User: The target is glutaredoxin, a small redox protein, from Oleidesulfovibrio alaskensis. Its sequence is: MGTQALPCACIVICSGRCYVAGDINPLRKGSTMAENSDVRLYALSTCIHCRKCKEFLEEHSVPFECVYVDMLSGDERSETISFIKKHNPKLSFPTLVIDNGGTVIVGFHKDQIEEALDL

The starting binder is a nanobody, with this sequence: QVQLVESGGGLVQAGGSLRLSCAASGFTSGIAAMGWYRQAPGKEREFVAAIIWFLDETYYADSVKGRFTISRDNAKNTVYLQMNSLKPEDTAVYYCAVHYGVDTLKTDDADYWGQGTQVTVSS

Modelled complex:
């Protein structure tokens, strides 16, 4: 325990934001993967489907930012809500936003995530 | 199991007040909003009030503005409806509702409904 390199760390926690770094195996390299996808998971801290989505991304070593909207406050929450509504007017959770809105997945849908991120 | 438990209904004279409560439990999806609806005998169920769970945004039917106030207690997953200046036309079964998205507010298309609590306003 605490023994091996862990694949992710919460780099910045500002009352609702957590960046999860993907784990890239350097020993397999020769093949190129699209590692530059900007993956952002919008979630509520009490939402089990959001947790399952987060766990799924972690299992596949996807780098992503997890934003717990119910833990944000002030202007940050308002701006975040406006951004989510622009891409998911239902304002439901989880909402996964890839490449700043190039792809939006509403709800936890493994098949859609796998296709969007080539997993 | 998901549950919505309403309480606080009863019989009150016109001009009086009641406070309804609705406690939500067992919800595994994130609640986006909770609301109150009512249905009088022989009428369709109508929107009364709603609150966005993670915002301080509230919505009211015109017929209750200024008299009813919706509020919440996040620690208890509970929403309240304070009903003041009650009129005989407020007599109805009041239903609590949960919405997983905000697009169904003000419609009768909520994701889950409570059993209802009777409010009777005598003249």
């Amino acid at each position: 325990m605490g023994t091996q390199a862990l694949p992710c760390a919460c780099i910045v926690i500002c009352s609702g934001r957590c960046y999860v770094a993907g784990d890239i195996n350097p020993l397999r390299k020769g093949s190129t993967m699209a590692e530059n996808s900007d993956v952002r998971l919008y979630a509520l801290s009490t939402c089990i489907h959001c947790r399952k989505c987060k766990e799924f991304l972690e299992e596949h070593s996807v780098p992503f930012e997890c934003v717990y909207v119910d833990m944000l406050s002030g202007d940050e929450r308002s701006e975040t809500i406006s951004f989510i509504k622009k891409h998911n007017p239902k304002l439901s959770f989880p909402t996964l936003v890839i490449d700043n809105g190039g792809t939006v997945i509403v709800g936890f849908h493994k098949d859609q995530i796998e296709e969007a991120l080539d997993l | 199991q998901v549950q919505l438990v309403e309480s606080g209904g009863g019989l009150v004279q016109a001009g009086g007040s009641l406070r309804l409560s609705c406690a939500a439990s067992g919800f595994t999806s994130g609640i986006a909003a909770m609301g109150w609806y009512r249905q009088a005998p022989g009428k369709e169920r109508e929107f009364v009030a709603a609150i966005i769970w993670f915002l301080d945004e509230t919505y009211y039917a015109d017929s209750v503005k200024g008299r009813f106030t919706i509020s919440r207690d996040n620690a208890k997953n509970t929403v309240y409806l304070q009903m003041n200046s009650l009129k005989p036309e407020d007599t109805a079964v009041y239903y609590c509702a949960v919405h997983y998205g905000v697009d169904t507010l003000k419609t009768d298309d909520a994701d889950y409904w409570g059993q209802g609590t009777q409010v009777t306003v005598s003249s």

Which site on the target is involved?

Reply: It includes the target's Ile48, His49, Val69, Asp70, Arg77, Ile81 and Lys85 in helices, and Leu44, Cys47 and Pro89 through Phe93 in loops. All structures and binding changes here are computed predictions, not measurements. Residues are numbered sequentially along each chain, not by an antibody scheme.

User: What does p.Ala32Val do in the nanobody's CDR1?

Reply: Ala32 has no contacts to report, because the starting design lacks a reliable pose on the target. The swap is predicted to strengthen binding, and this mutant becomes the running best. Val32 rests against the target's Phe93, so its branched hydrophobic side chain probably reaches a ring that alanine is too short to cover.

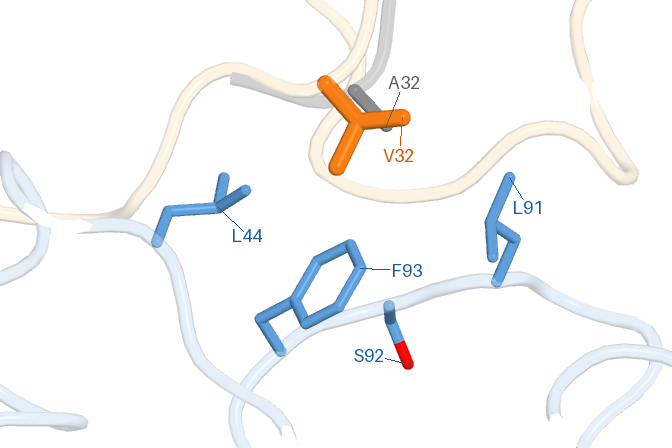
Close-up of p.Ala32Val, with the old side chain gray, the new one orange and the target's Leu44, Leu91, Ser92 and Phe93 blue. Throughout, dashed lines are the polar contacts of just the one model drawn; the description keeps to bonds found in a majority of the models.

User: What about p.Thr28Met with p.Gly30Ile, both in CDR1?

Reply: Thr28 lies against the target's Ile48, and their backbones share a hydrogen bond. Gly30 grazes the target's Leu44 and Cys47. The pair is predicted to weaken binding greatly and is dropped. No dependable pose emerges. Larger side chains may crowd this close approach, but either swap could be responsible.

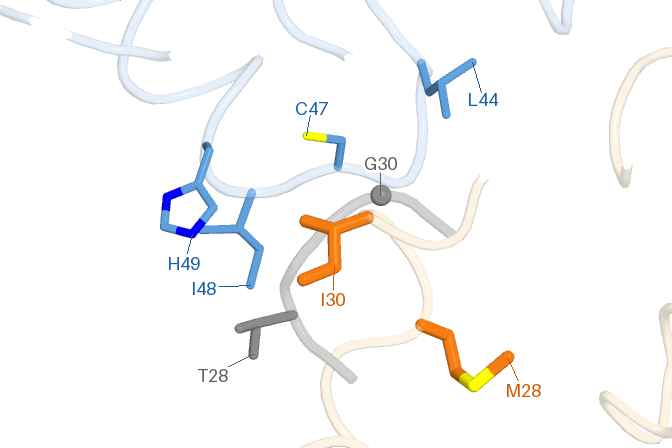
The swaps p.Thr28Met and p.Gly30Ile, overlaid on the earlier design's pose, with the target's Leu44, Cys47, Ile48 and His49.

User: And p.Asp56Gly in CDR2?

Reply: Asp56 has no lasting contact with the target. Glycine here is predicted to weaken binding sharply, so aspartate stays. The mutant cannot be placed with confidence. Contacts don't explain the loss, though glycine might make the loop too flexible.

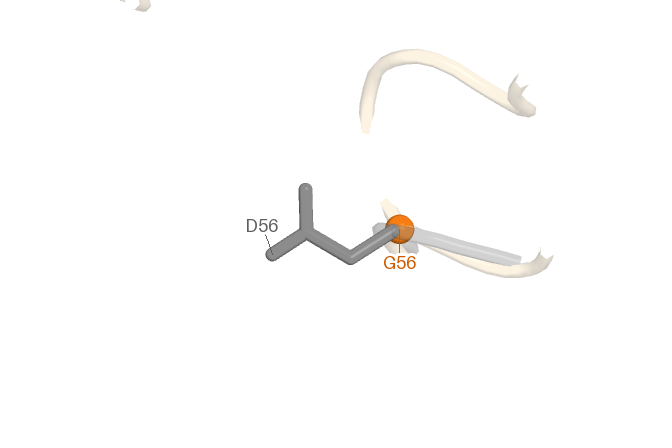
The swap p.Asp56Gly, overlaid on the earlier design's pose, with no target residue near enough to draw.

User: How does p.Asp108Glu in CDR3 fare?

Reply: Asp108 makes no consistent contact with the target. Lengthening it is predicted to weaken binding, and the swap is discarded. The pose becomes uncertain. Since the charge is unchanged, the shorter side chain may matter to the loop's own shape, but the contacts offer no evidence.

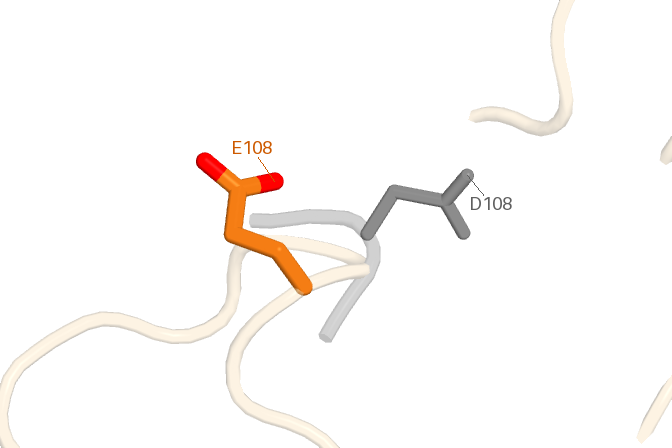
Close-up of p.Asp108Glu, with no target residue within drawing range.

User: What happens with p.Tyr100Gln and p.Asp103Trp in CDR3?

Reply: Tyr100 brushes the target's Leu91, Ser92 and Phe93, while Asp103 sits against the target's Lys90. Together the swaps are predicted to weaken binding severely, and neither is kept. The mutant has no reliable pose. Losing an aromatic ring could hurt, as could replacing a negative charge beside a lysine with a bulky group, and the effects cannot be separated.

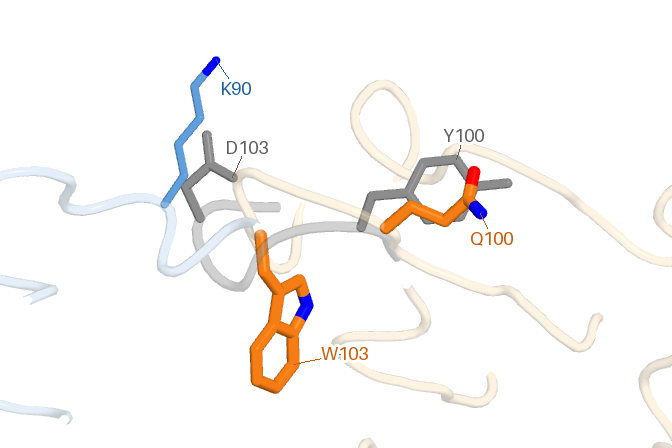
The swaps p.Tyr100Gln and p.Asp103Trp, overlaid on the earlier design's pose, with the target's Lys90.

User: What does p.Phe54Trp do in CDR2?

Reply: Phe54 nestles among the target's Leu44, Val69, Asp70, Ile81, Leu91 and Phe93, a mostly hydrophobic pocket, and its backbone hydrogen-bonds to the target's Arg77. The swap is predicted to weaken binding, so Phe54 remains. Trp54 keeps most of those neighbors but loses Leu91 and the bond to Arg77. The larger ring probably cannot seat itself in the same way.

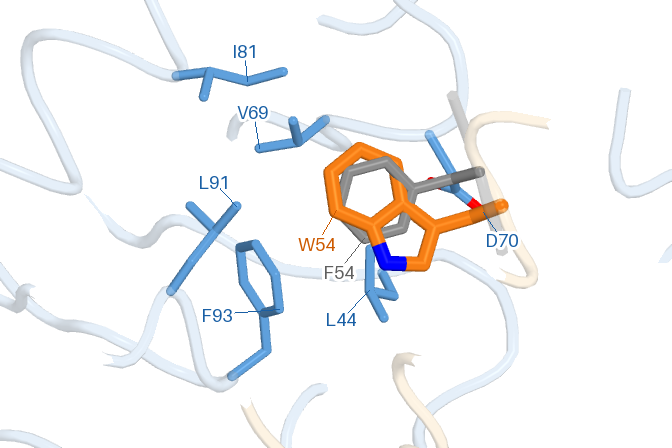
Close-up of p.Phe54Trp with the target's Leu44, Val69, Asp70, Ile81, Leu91 and Phe93.

User: And p.Val32Gly in CDR1?

Reply: Val32 leans on the target's Phe93. Removing its side chain is predicted to weaken binding greatly, and valine is retained. As with alanine here, no trustworthy pose appears, which supports the idea that this position needs enough hydrophobic bulk to meet Phe93.

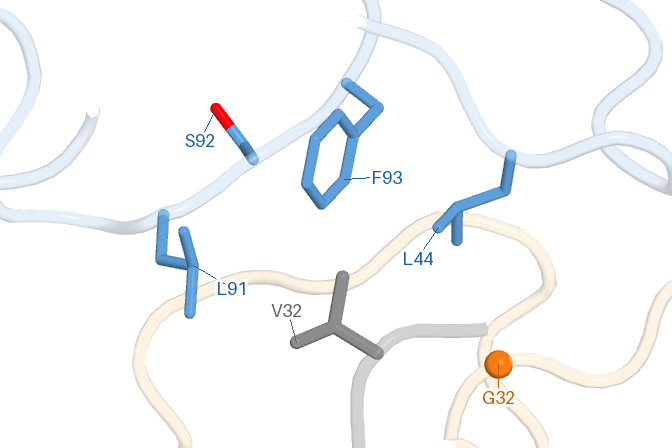
Close-up of p.Val32Gly with the target's Leu44, Leu91, Ser92 and Phe93.

User: What about p.Val102Phe in CDR3?

Reply: Val102 fits against the target's Lys90 and Leu91, with a main-chain hydrogen bond to the backbone of Lys90. Phenylalanine is predicted to weaken binding and is not carried forward. The mutant's placement is uncertain. A large ring may prevent the close approach that the backbone pairing needs.

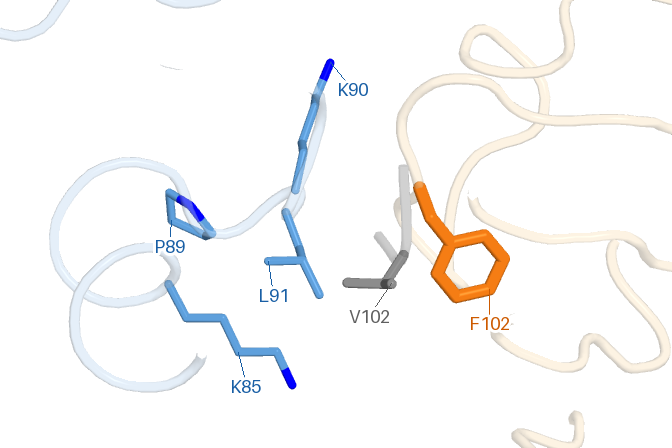
Close-up of p.Val102Phe with the target's Lys85, Pro89, Lys90 and Leu91.

User: How does p.Phe54Ile in CDR2 compare?

Reply: Phe54 occupies the target's hydrophobic pocket and bonds to its Arg77. This swap is predicted to leave binding about the same, so the running best keeps phenylalanine. Ile54 gives up the target's Leu44 and Val69 but holds Asp70, Ile81, Leu91, Phe93 and the Arg77 bond. An aromatic ring seems unnecessary, and keeping Leu91 and that bond, which tryptophan loses, may matter more.

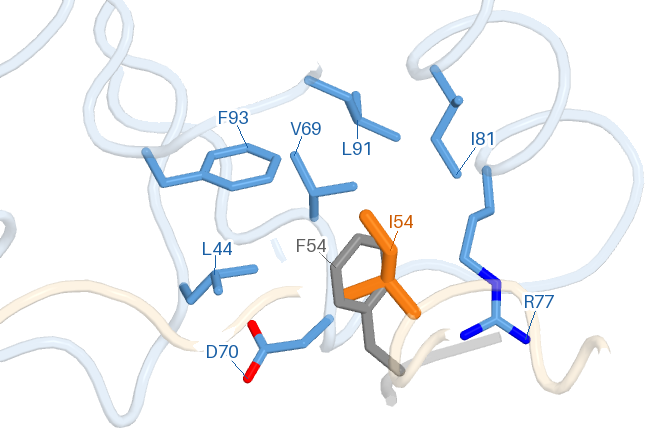
Close-up of p.Phe54Ile with the target's Leu44, Val69, Asp70, Arg77, Ile81, Leu91 and Phe93.

User: What about p.Thr28Val in CDR1 with p.Phe54Val in CDR2?

Reply: Thr28 touches the target's Ile48 and pairs with its backbone, and Phe54 fills the pocket. The combination is predicted to weaken binding by a wide margin and is set aside. It yields no dependable pose. Valine lacks threonine's hydroxyl and may also be too small for the pocket, but neither swap is tested alone.

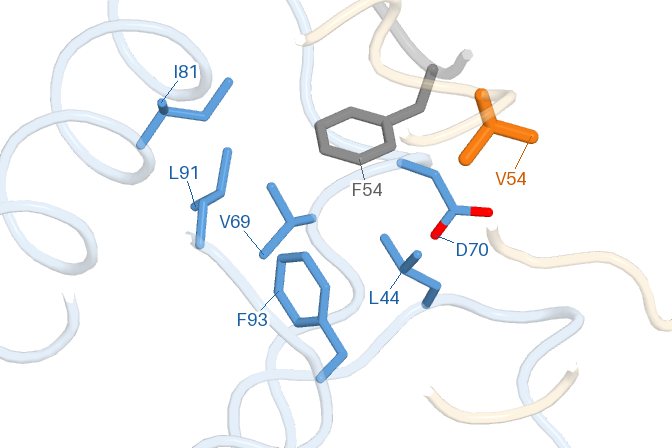
Close-up of p.Phe54Val with the target's Leu44, Val69, Asp70, Ile81, Leu91 and Phe93.

User: And p.Asp109Gly in CDR3?

Reply: Asp109 has no persistent contact with the target. The swap is predicted to strengthen binding, and Gly109 joins Val32 in the running best. Glycine makes no steady contact either, so the interface doesn't explain the gain. Removing a charge or freeing the backbone might help CDR3 settle.

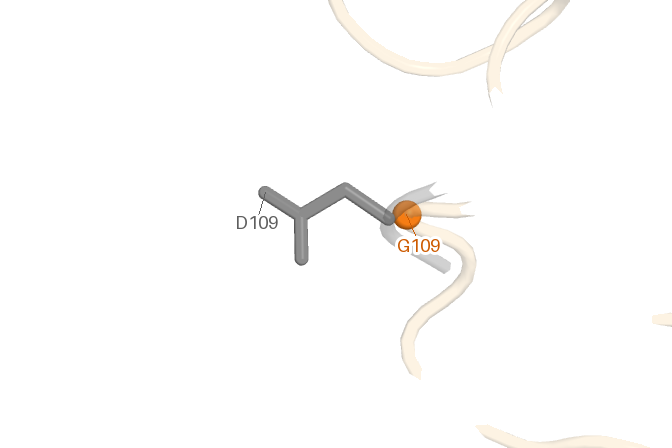
Close-up of p.Asp109Gly, with no target residue close enough to show.

User: What happens with p.Ser29Arg in CDR1 and p.Trp53Leu in CDR2?

Reply: Ser29 only skims the target's His49, and Trp53 has no stable target contact. This mutant is predicted to strengthen binding greatly, and both swaps enter the running best. Arg29 lies against His49, and the nanobody's Thr28 gains a backbone-to-backbone hydrogen bond with that histidine, while Leu53 still makes no steady contact. Arginine's long side chain may help hold CDR1 against the helix, though leucine could contribute indirectly and neither earns the credit alone.

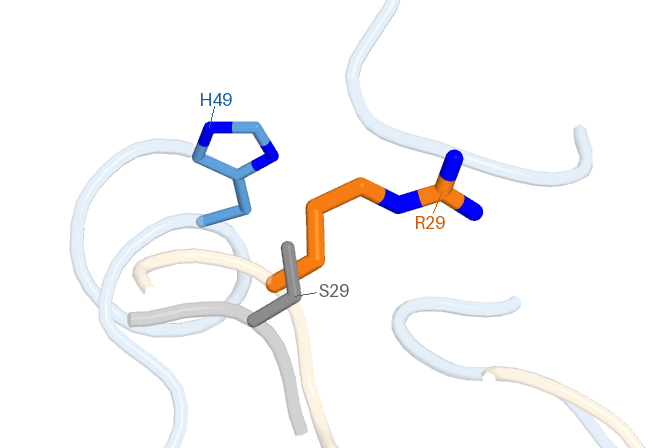
Close-up of p.Ser29Arg with the target's His49.

User: What about p.Arg29Ser in CDR1 with p.Tyr100Arg in CDR3?

Reply: Arg29 rests on the target's His49, and Tyr100 lightly touches the target's Leu91, Ser92 and Phe93. The pair is predicted to weaken binding sharply, so the running best stands. Ser29 hydrogen-bonds to His49, but the nanobody's Thr28 loses its backbone bond to that residue. Arg100 grazes Leu91 and Ser92 and no longer reaches Phe93. This fits a role for Arg29 in supporting the backbone pairing, although losing tyrosine could also account for the drop.

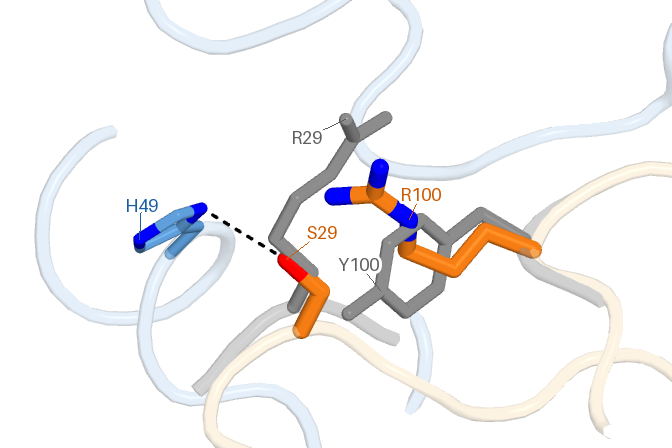
Close-up of p.Arg29Ser and p.Tyr100Arg with the target's His49.

User: How do p.Phe27Trp and p.Ile31Leu in CDR1 fare?

Reply: Phe27 makes glancing contact with the target's Ile48, as Ile31 does with the target's Leu44. These swaps are predicted to weaken binding severely, and both are dropped. No reliable pose remains. Such faint contacts explain little, so one or both residues may instead help shape CDR1.

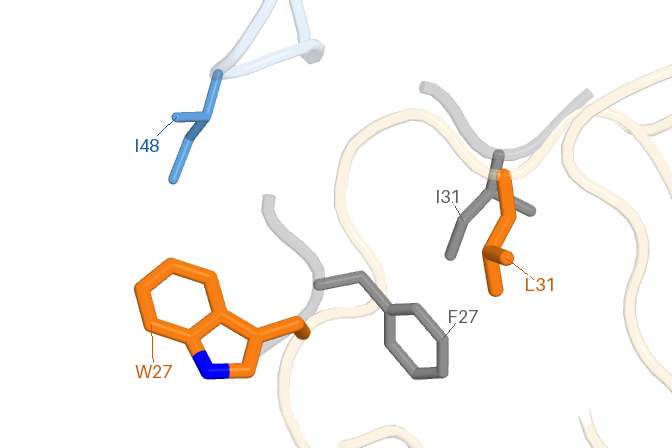
Close-up of p.Phe27Trp and p.Ile31Leu with the target's Ile48.

User: And p.Ile31Tyr in CDR1?

Reply: Ile31 just reaches the target's Leu44. Tyrosine is predicted to weaken binding, so isoleucine stays. Tyr31 makes the same faint contact, leaving the loss unexplained at the interface. Isoleucine's compact, branched shape may suit the loop better.

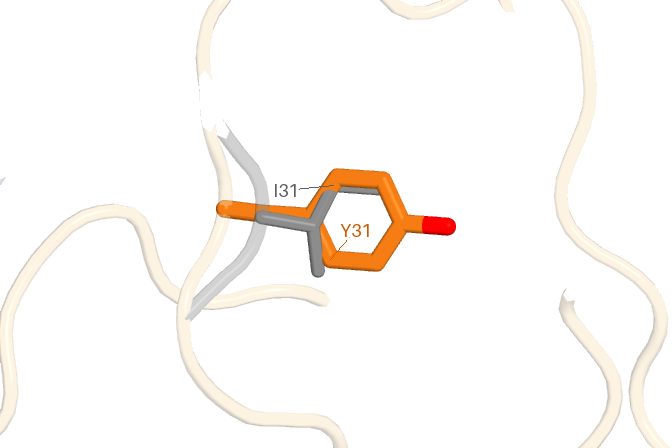
Close-up of p.Ile31Tyr, with no target residue near enough to draw.

User: What does p.Tyr100Thr do in CDR3?

Reply: Tyr100 brushes the target's Leu91, Ser92 and Phe93. The swap is predicted to weaken binding greatly and is not kept. Thr100 grazes those same residues, so the contacts don't account for it. Every mutant lacking this tyrosine fares much worse, suggesting that its ring supports the binding loops, though only this one isolates the position.

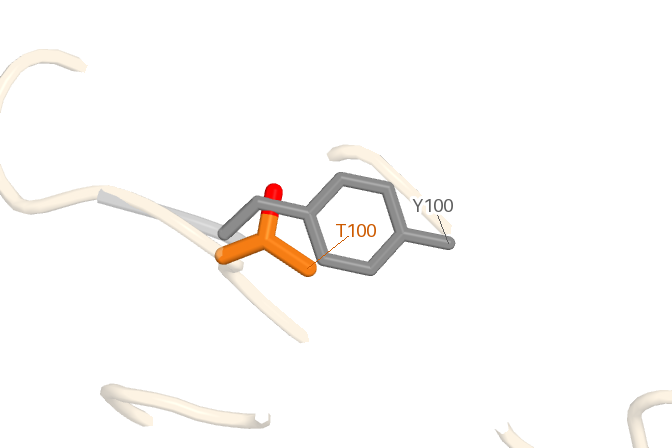
Close-up of p.Tyr100Thr, with no target residue within drawing range.

User: Which design is best overall?

Reply: It is the mutant carrying p.Ser29Arg, p.Ala32Val, p.Trp53Leu and p.Asp109Gly. It is predicted to bind far more strongly than the starting design, and its modelled interface is confident.

Its sequence is: QVQLVESGGGLVQAGGSLRLSCAASGFTRGIVAMGWYRQAPGKEREFVAAIILFLDETYYADSVKGRFTISRDNAKNTVYLQMNSLKPEDTAVYYCAVHYGVDTLKTDGADYWGQGTQVTVSS

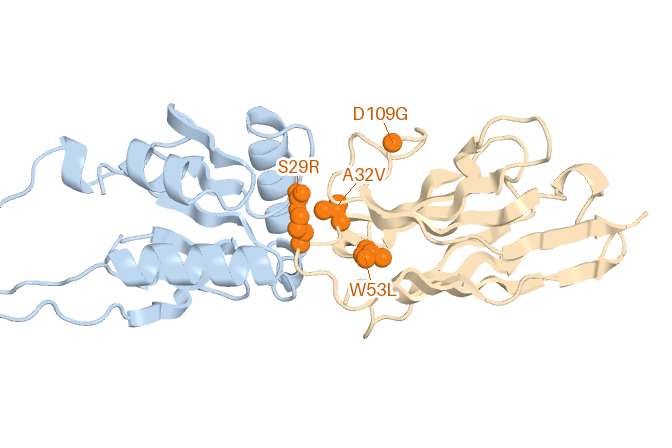
The whole final complex, with the target pale blue, the binder pale orange and the side chains that differ from the start as orange spheres.

User: What does this target want from a binder?

Reply: The predictions favor a hydrophobic center with backbone hydrogen bonds on its flanks. At the center, the nanobody's position 54 suits phenylalanine or isoleucine in the pocket lined by the target's Ile81, Leu91 and Phe93. Val32 also covers Phe93, and the nanobody's Leu55, never varied, lies against the target's Arg77 and Ile81.

On one flank, the nanobody's Thr28 pairs with the backbone of the target's Ile48 and His49 and forms a further hydrogen bond to His49, on which Arg29 rests. On the other, compact Val102 pairs with the backbone of the target's Lys90, with acidic Asp103 alongside. The preferences at 28, 29 and 103 are less certain because they come from combined swaps.

The predictions disfavor tryptophan at 54, phenylalanine at 102, and alanine or glycine at 32. They also favor keeping the nanobody's Ile31, Asp56, Tyr100 and Asp108 and using glycine at 109, so a residue that hardly meets the target is not necessarily free to change.